# A nanobody against a bacterial Fe2OG dioxygenase domain

A leucine on a β-strand, with more hydrophobic side chains around it and a helix alongside, marks this site on a bacterial Fe2OG dioxygenase domain-containing protein. The binder is a nanobody. Every structure and binding effect described here is computed, and none is measured.

Target sequence: MASALSACGRGRSLAERLAEAEVFSRPPDQLIVHEYEPGQGISAHVDAPAFGSVIASLSLGSAVEVELRWRELRVQRLIAPGSLLILSGLARSRFTHAIPARKSDPLPEGGRQQRGRRVSLTFRTVTR

Starting nanobody: QVQLQESGGGLVQPGGSLRLSCAASGRTSKIDIMGWFRQAPGKGREFVASINWLLDSTDYTDSVKGRFTISRDNAKNTMYLQMNNLKPEDTATYYCARVEDSSAYFTESTVDHWGQGTQVTVSS

This is the structural model for those sequences.
């Protein structure tokens, strides 16, 4: 089993895999863990340039919709539990990303999926 | 352009084993999800197994757990399905499938690339 997160061992082991897969040019050296309850979100933002050109987020527990916006472009994606979201290129540098503050998300085929507790592990590099 | 080529299907007796392979050409991103669906005559296509390529995490439909093992060889850009203790109800066309977005669910509607299918027949 990989050791603890971030400044923890788990983050380091996934960090090496991400670099081997060329998601990052070198192993990411920062890991941020967020916990979300149903109804909680994150306002639209672009991560500061100091955190490099790629962001990778491992999503655990529950599905959630992420909204990306740039100018007139709007993209919604339902993020599966146990999945990996990669933000690079324009998605990293220009699109804002947000999680709407609500307790459910629309399904592509209609209806809604209720949110549960979610944990995200976000990997970044710190530029110097 | 990504193309998926299955191989390894055939005729086998109950209790036997087969290993399916799926070679992926034109695949440049390895931050994807690959897996298998199967379709028996007169039935819809059903999920069998999936693997998140980067995370190496796997998922299986209940009826194959403990008998089927999905795996990958990163150097050969090839995914495998080891099928042990085969039963007549495993008879189907098996399709390799790829979901490019590693943040998505692995479902028939999210699949971006399909193989042509390989026949597996289990009969005495």
């Amino acid at each position: 089993m990989a050791s603890a997160l971030s400044a923890c061992g788990r983050g380091r082991s996934l960090a090496e895999r991400l670099a081997e897969a060329e998601v990052f040019s070198r192993p990411p050296d920062q890991l941020i863990v967020h916990e979300y309850e149903p109804g909680q979100g994150i306002s639209a933002h672009v991560d500061a340039p100091a955190f490099g050109s790629v962001i990778a987020s491992l999503s655990l527990g529950s599905a959630v919709e992420v909204e990306l916006r740039w100018r007139e472009l709007r993209v919604q994606r339902l993020i599966a539990p146990g999945s990996l979201l990669i933000l690079s290129g324009l998605a990293r540098s220009r699109f804002t990303h947000a999680i709407p503050a609500r307790k459910s998300d629309p399904l592509p085929e209609g209806g809604r999926q209720q949110r549960g507790r979610r944990v995200s592990l976000t990997f970044r590099t710190v530029t110097r | 352009q990504v193309q998926l080529q299955e191989s390894g299907g055939g005729l086998v007796q109950p209790g036997g084993s087969l290993r399916l392979s799926c070679a992926a050409s034109g695949r440049t991103s390895k931050i994807d999800i690959m897996g298998w669906f199967r379709q028996a005559p007169g039935k819809g296509r059903e999920f069998v197994a999936s693997i998140n390529w980067l995370l190496d995490s796997t998922d299986y439909t209940d009826s194959v757990k403990g008998r089927f093992t999905i795996s990958r060889d990163n150097a050969k850009n090839t995914m495998y399905l080891q099928m042990n203790n085969l039963k007549p109800e495993d008879t189907a066309t098996y399709y390799c499938a790829r979901v490019e977005d590693s943040s998505a669910y692995f479902t028939e509607s999210t699949v971006d690339h399909w193989g042509q299918g390989t026949q597996v027949t289990v009969s005495s």

Numbering runs sequentially along each chain, without an antibody scheme. The leucine is the target's Leu84. Each variant makes one swap in the nanobody and is compared with the working design, the best so far.

## Tyrosine in place of Asn52

Asn52, in CDR2, starts with no steady target contact. With tyrosine there, predicted binding is much weaker. The complex cannot be modelled reliably, so the cause is uncertain, though the ring may be too bulky.

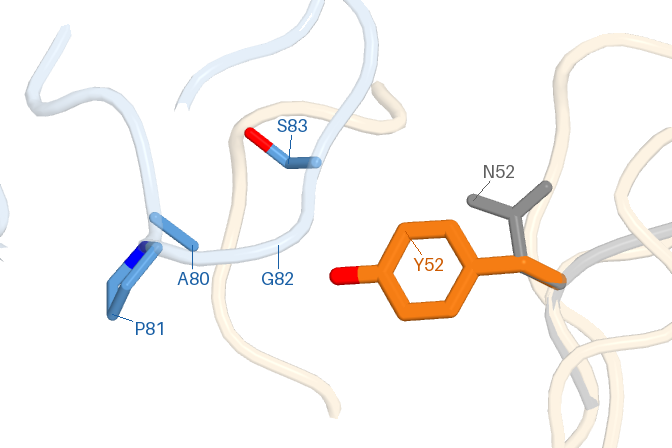
Tyrosine in place of Asn52 is laid onto the earlier pose near target Ala80 to Ser83, with the old side chain gray, the new one orange and the target blue. These views use one predicted model apiece and draw its polar contacts as dashes; the text goes by what most predictions agree on, which may be fewer bonds.

## Glutamine in place of Tyr105

Tyr105, in CDR3, rests against the target's Leu78, Ala80 and Pro81 and hydrogen-bonds to its Gln113. Glutamine is expected to reduce affinity. No trustworthy pose emerges; glutamine can hydrogen-bond, but probably cannot cover this nonpolar patch as a ring does.

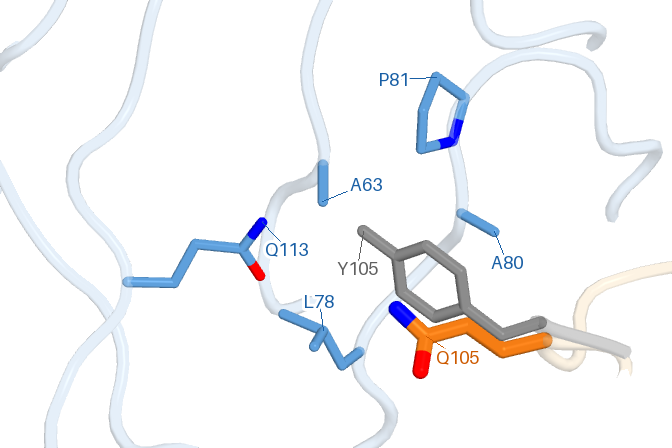
Glutamine in place of Tyr105, beside target Leu78, Ala80, Pro81 and Gln113.

## Arginine in place of Ser103

Ser103 nestles against target Ile79 and Leu85, while its backbone hydrogen-bonds to Ala80, Ser83 and Leu84. With arginine, computed binding goes down sharply, and the nanobody's placement becomes uncertain. Main chains this close likely leave no room for a long side chain.

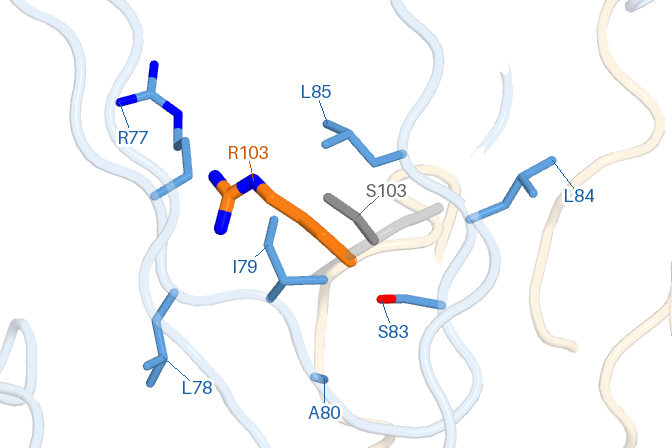
Arginine in place of Ser103, among target Arg77, Ile79, Leu84 and Leu85.

## Asparagine in place of Tyr105

This swap trades the ring lying on target Leu78, Ala80 and Pro81 for a short amide. Predicted binding is far weaker, with no dependable pose. Asparagine presumably offers too little surface to cover the patch.

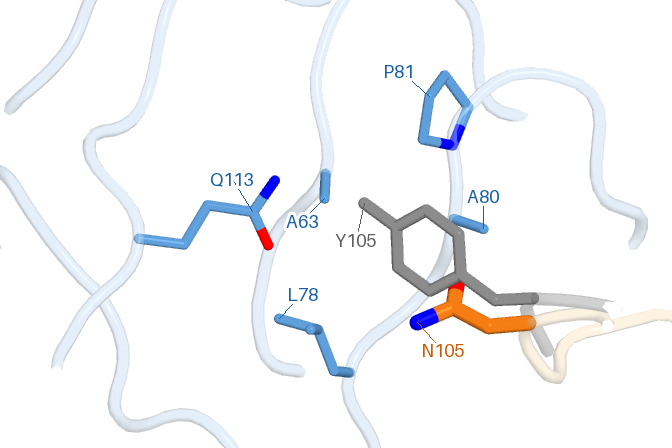
Asparagine in place of Tyr105, near target Leu78, Pro81 and Gln113.

## Arginine in place of Tyr105

Arginine brings length and positive charge to the spot where tyrosine meets target Pro81 and Gln113. It is expected to reduce affinity greatly. The pose is unresolved, but reach alone seems no substitute for a rigid aromatic face.

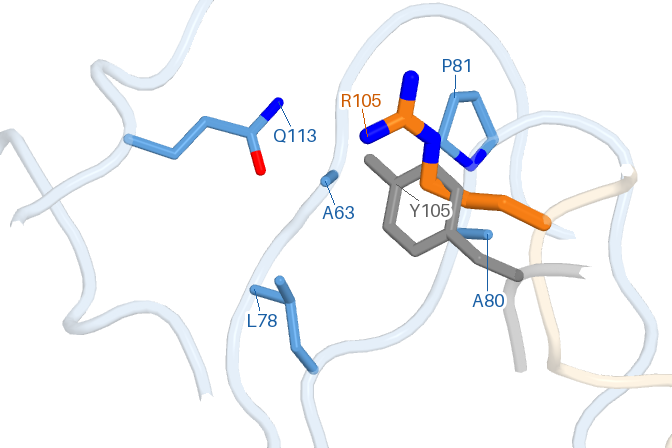
Arginine in place of Tyr105, near target Ala80, Pro81 and Gln113.

## Tyrosine in place of Ser103

Here a ring replaces the serine tucked against target Ile79 and Leu85. Computed binding goes down steeply, and no convincing complex forms. Since arginine fares similarly despite its different chemistry, size is the likely problem.

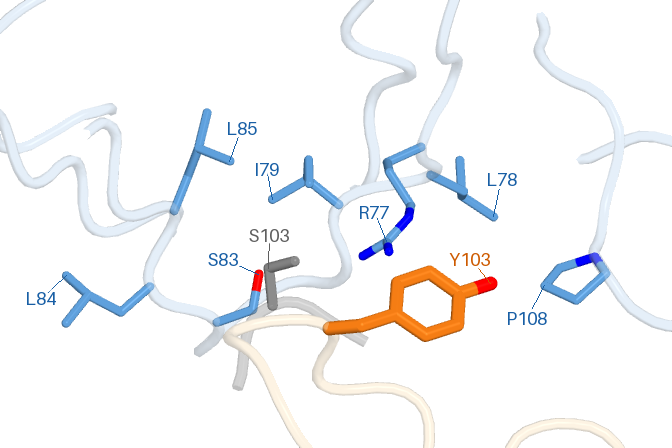
Tyrosine in place of Ser103, among target Arg77, Ile79, Leu85 and Pro108.

## Glycine in place of Ser102

Ser102 hydrogen-bonds to the backbone of target Leu84 through both its main chain and its hydroxyl. With glycine, predicted binding is much weaker and the pose is in doubt. Glycine lacks the hydroxyl and may also loosen the loop.

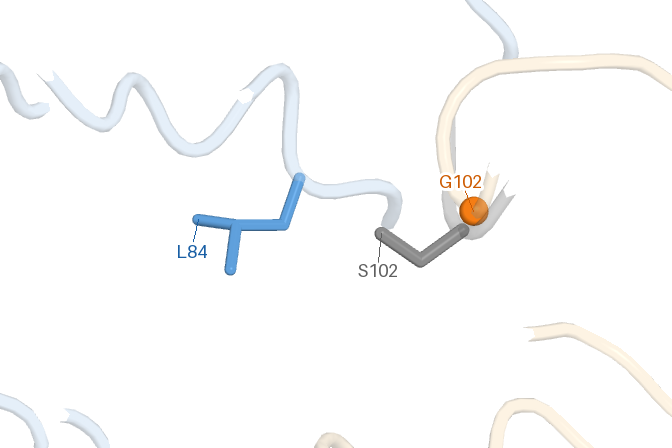
Glycine in place of Ser102, opposite target Leu84.

## Serine in place of Ile31

Ile31, in CDR1, leans on target Val23 and Ile86. Serine is expected to enhance affinity, and this variant becomes the working design. The serine only grazes those residues, but the nanobody's Lys30 now meets target Ala21, and Ser102 settles against Leu84. The smaller side chain may let the loops seat differently.

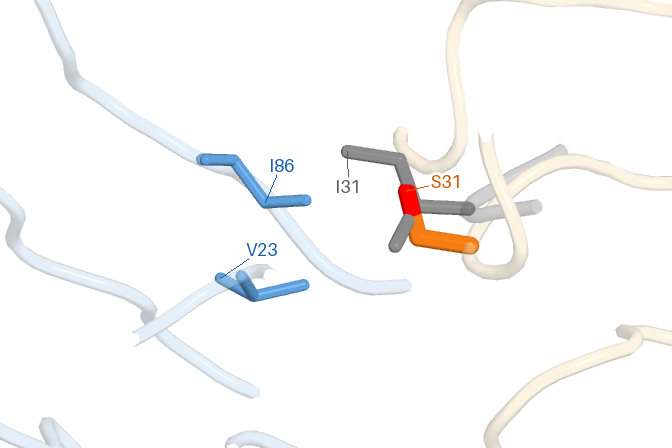
Serine in place of Ile31, beside target Val23 and Ile86.

## Asparagine in place of Ser102

Ser102 now lies against target Leu84 as well as hydrogen-bonding to it. With asparagine, computed binding goes down a long way. There is no reliable pose to inspect, but the longer amide probably cannot reproduce the hydroxyl's geometry.

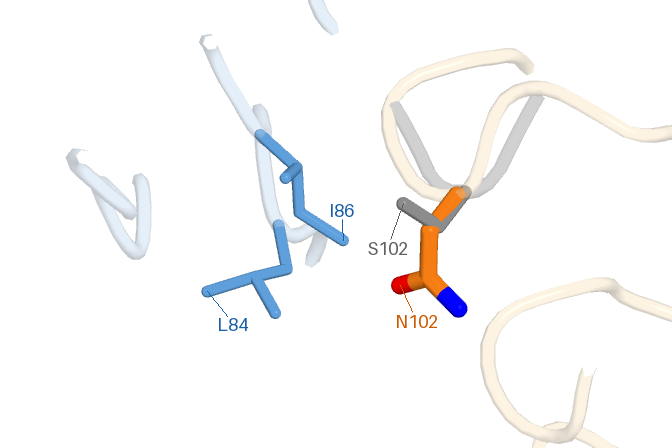
Asparagine in place of Ser102, near target Leu84 and Ile86.

## Proline in place of Ile33

Ile33, in CDR1, makes no lasting contact with the target. With proline, predicted binding is stronger, and the swap joins Ser31 in the working design.

Proline makes no steady contact either, yet CDR2 shifts. Asn52 gains a hydrogen bond to the backbone of target Gly82, Trp53 meets Ala21, and Leu54 takes over from Leu55 against target Leu14. Proline restricts the backbone, so it may act indirectly by shaping the neighbouring loops.

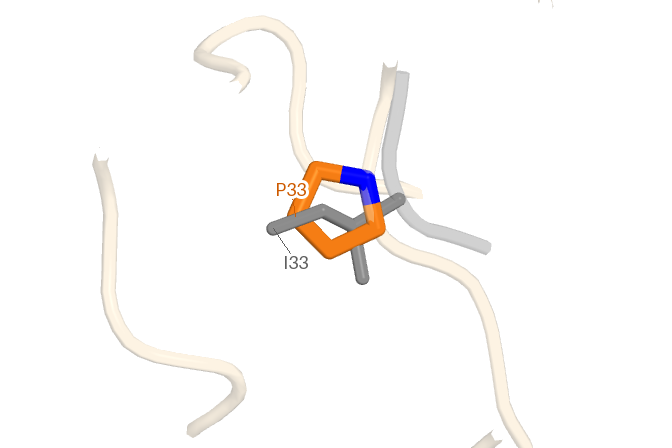
Proline in place of Ile33, with no target residue close enough to draw.

## Threonine in place of Ser102

Threonine adds a methyl group to the serine that bonds to and rests on target Leu84. Computed binding is essentially unchanged, so the working design keeps serine. The hydrogen bonds survive, the side chain packs against Ile86 instead, and the nanobody's Lys30 gains a salt bridge with target Glu22. A hydroxyl close to the backbone appears to be what matters.

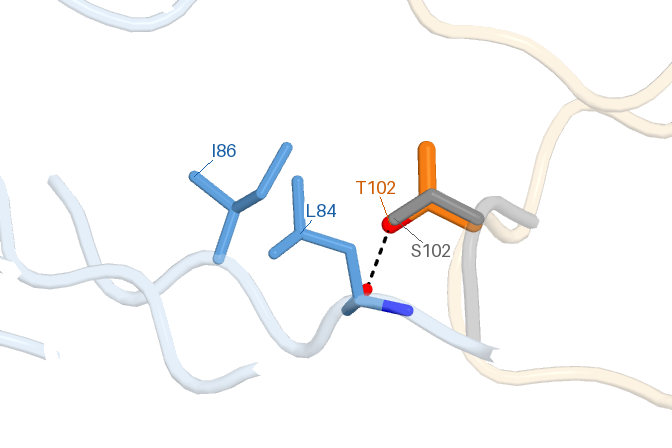
Threonine in place of Ser102, beside target Leu84 and Ile86.

## Tyrosine in place of Asn52, alongside Ser31 and Pro33

Asn52 now hydrogen-bonds to the backbone of target Gly82. In this setting, tyrosine is expected to reduce affinity.

The ring lies on target Ala80 and Ser83, and new contacts appear elsewhere, including a backbone bond from Tyr105 to target Leu78. But the Gly82 bond goes, along with Ser102's main-chain bond to Leu84, Lys30's contact with Ala21 and the salt bridge from Asp56 to target Arg17. Accommodating the ring seems to displace more valuable interactions.

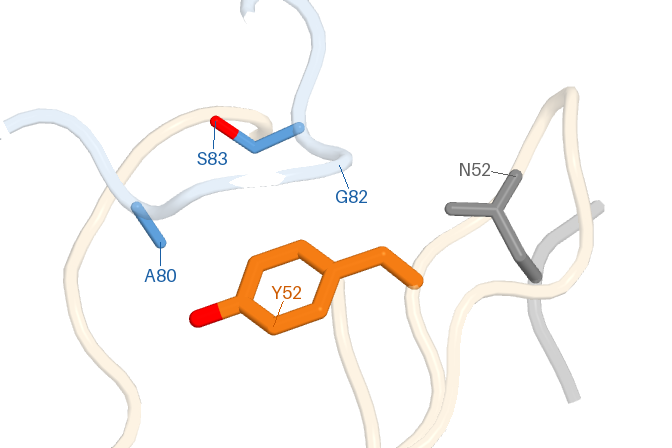
Tyrosine in place of Asn52, beside target Ala80, Gly82 and Ser83.

## Isoleucine in place of Ser31

Ser31 only brushes target Val23 and Ile86, and this swap restores the original residue with Pro33 now present. Computed binding goes up, and isoleucine is carried forward.

It now packs against target Ala21 and Leu84, different partners from those it started with. The nanobody's Lys30 forms a salt bridge with Glu20, and Trp53 lies against Arg17 and hydrogen-bonds to it through the backbone. Pro33 has probably changed where position 31 sits, so a swap that once lost its value can regain it in a new setting.

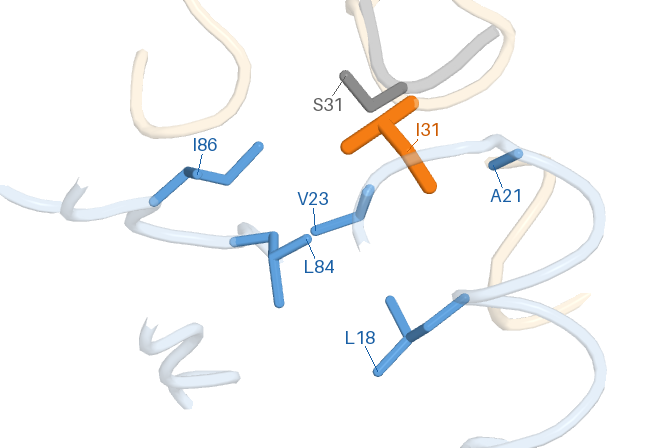
Isoleucine in place of Ser31, among target Leu18, Ala21, Val23, Leu84 and Ile86.

## Aspartate in place of Tyr105

Tyr105 now covers target Ala63 as well as Leu78, Ala80 and Pro81, and still bonds to Gln113. With aspartate, predicted binding is weaker. Only the Ala80 contact remains, which supports the idea that this patch needs a broad, largely nonpolar partner.

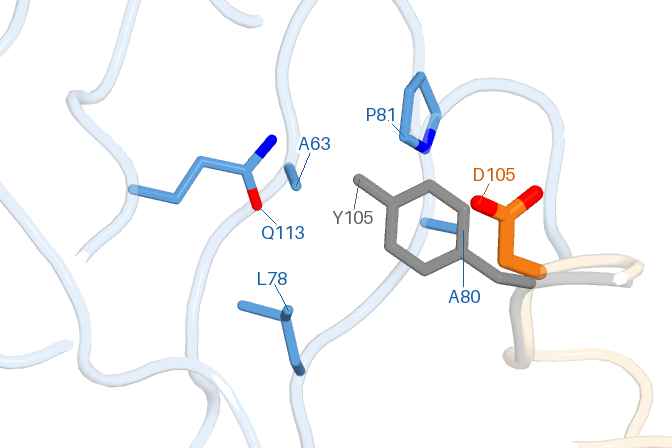
Aspartate in place of Tyr105, near target Ala63, Leu78, Ala80, Pro81 and Gln113.

## Glycine in place of Ser102, alongside Ile31 and Pro33

Ser102 still packs against target Leu84 and bonds to its backbone. Glycine is expected to reduce affinity severely, and it leaves no credible pose. The changes in CDR1 apparently cannot make up for a missing hydroxyl.

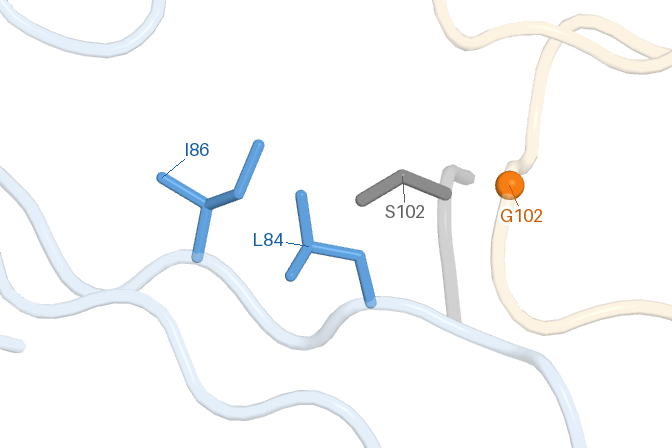
Glycine in place of Ser102, near target Leu84 and Ile86.

## Asparagine in place of Ser102, alongside Ile31 and Pro33

An amide replaces the hydroxyl bonded to target Leu84. Predicted binding is far weaker. Asparagine keeps the main-chain bond but loses the side-chain bond and the packing. Neighbouring Ser103 also loses its backbone bond to Leu84, and Lys30 its salt bridge with target Glu20. The larger group likely pries CDR3 away from the strand.

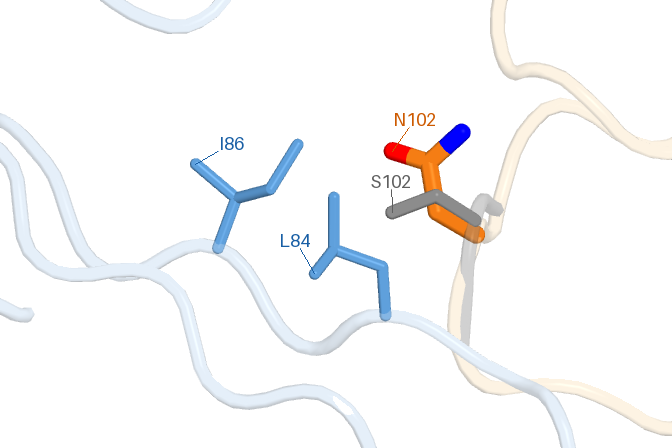
Asparagine in place of Ser102, opposite target Leu84 and Ile86.

## Glutamine in place of Asn52

Glutamine lengthens by one methylene the amide that bonds to target Gly82. Computed binding goes down sharply. The new side chain scarcely meets Gly82, Leu55 loses touch with it, and Lys30 and Trp53 both part from target Glu20. As with tyrosine, anything longer than asparagine seems to unsettle the surrounding loops.

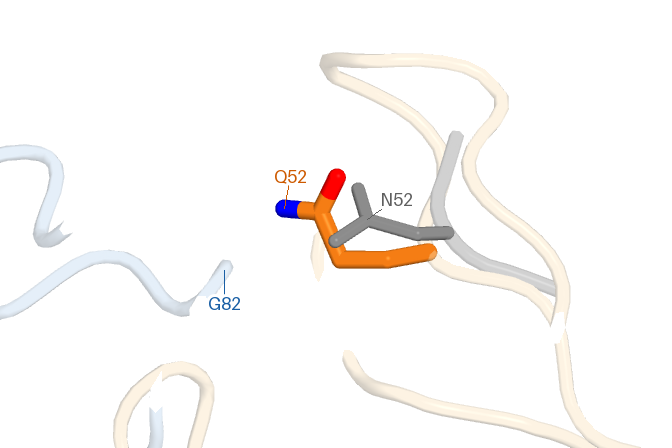
Glutamine in place of Asn52, beside target Gly82.

## The resulting design

The best design overall is the one that restores Ile31. It differs from the start only by proline in place of Ile33, yet its predicted binding is much stronger, and its interface is modelled with confidence.

Final nanobody: QVQLQESGGGLVQPGGSLRLSCAASGRTSKIDPMGWFRQAPGKGREFVASINWLLDSTDYTDSVKGRFTISRDNAKNTMYLQMNNLKPEDTATYYCARVEDSSAYFTESTVDHWGQGTQVTVSS

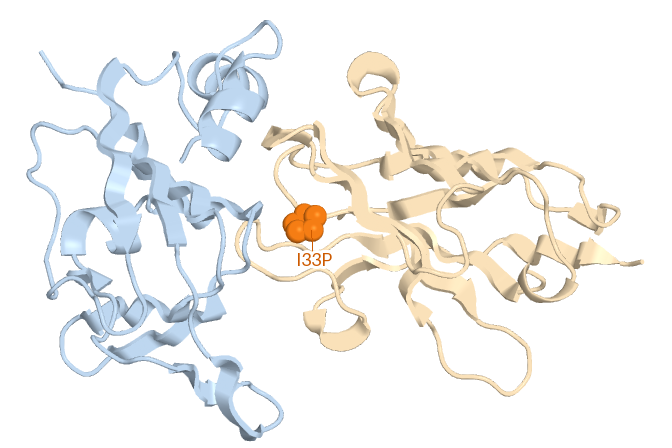
The whole final complex, with the target pale blue, the nanobody pale orange and the changed side chain, Pro33, as orange spheres.

## What this target wants

The predictions favor a CDR3 that lies tight against the target's Leu84 strand. That calls for serine or threonine at nanobody position 102, a small serine at 103, and tyrosine at 105 to cover the patch around target Pro81 and reach Gln113.

They also favor asparagine at 52, sized for the backbone of target Gly82, and proline at 33. With that proline present, isoleucine is preferred to serine at 31. In the final model, Trp53, Leu54 and Leu55 supply hydrophobic packing around the target's helix and Leu58. Lys30, Asp56 and Asp101 pair with target Glu20, Arg17 and Arg77, respectively, though none of these packing or charged residues is tested by a swap.

The changes to avoid, by the same predictions, are glycine or asparagine at 102, bulk at 103, a longer side chain at 52, and an amide or charged residue instead of the ring at 105.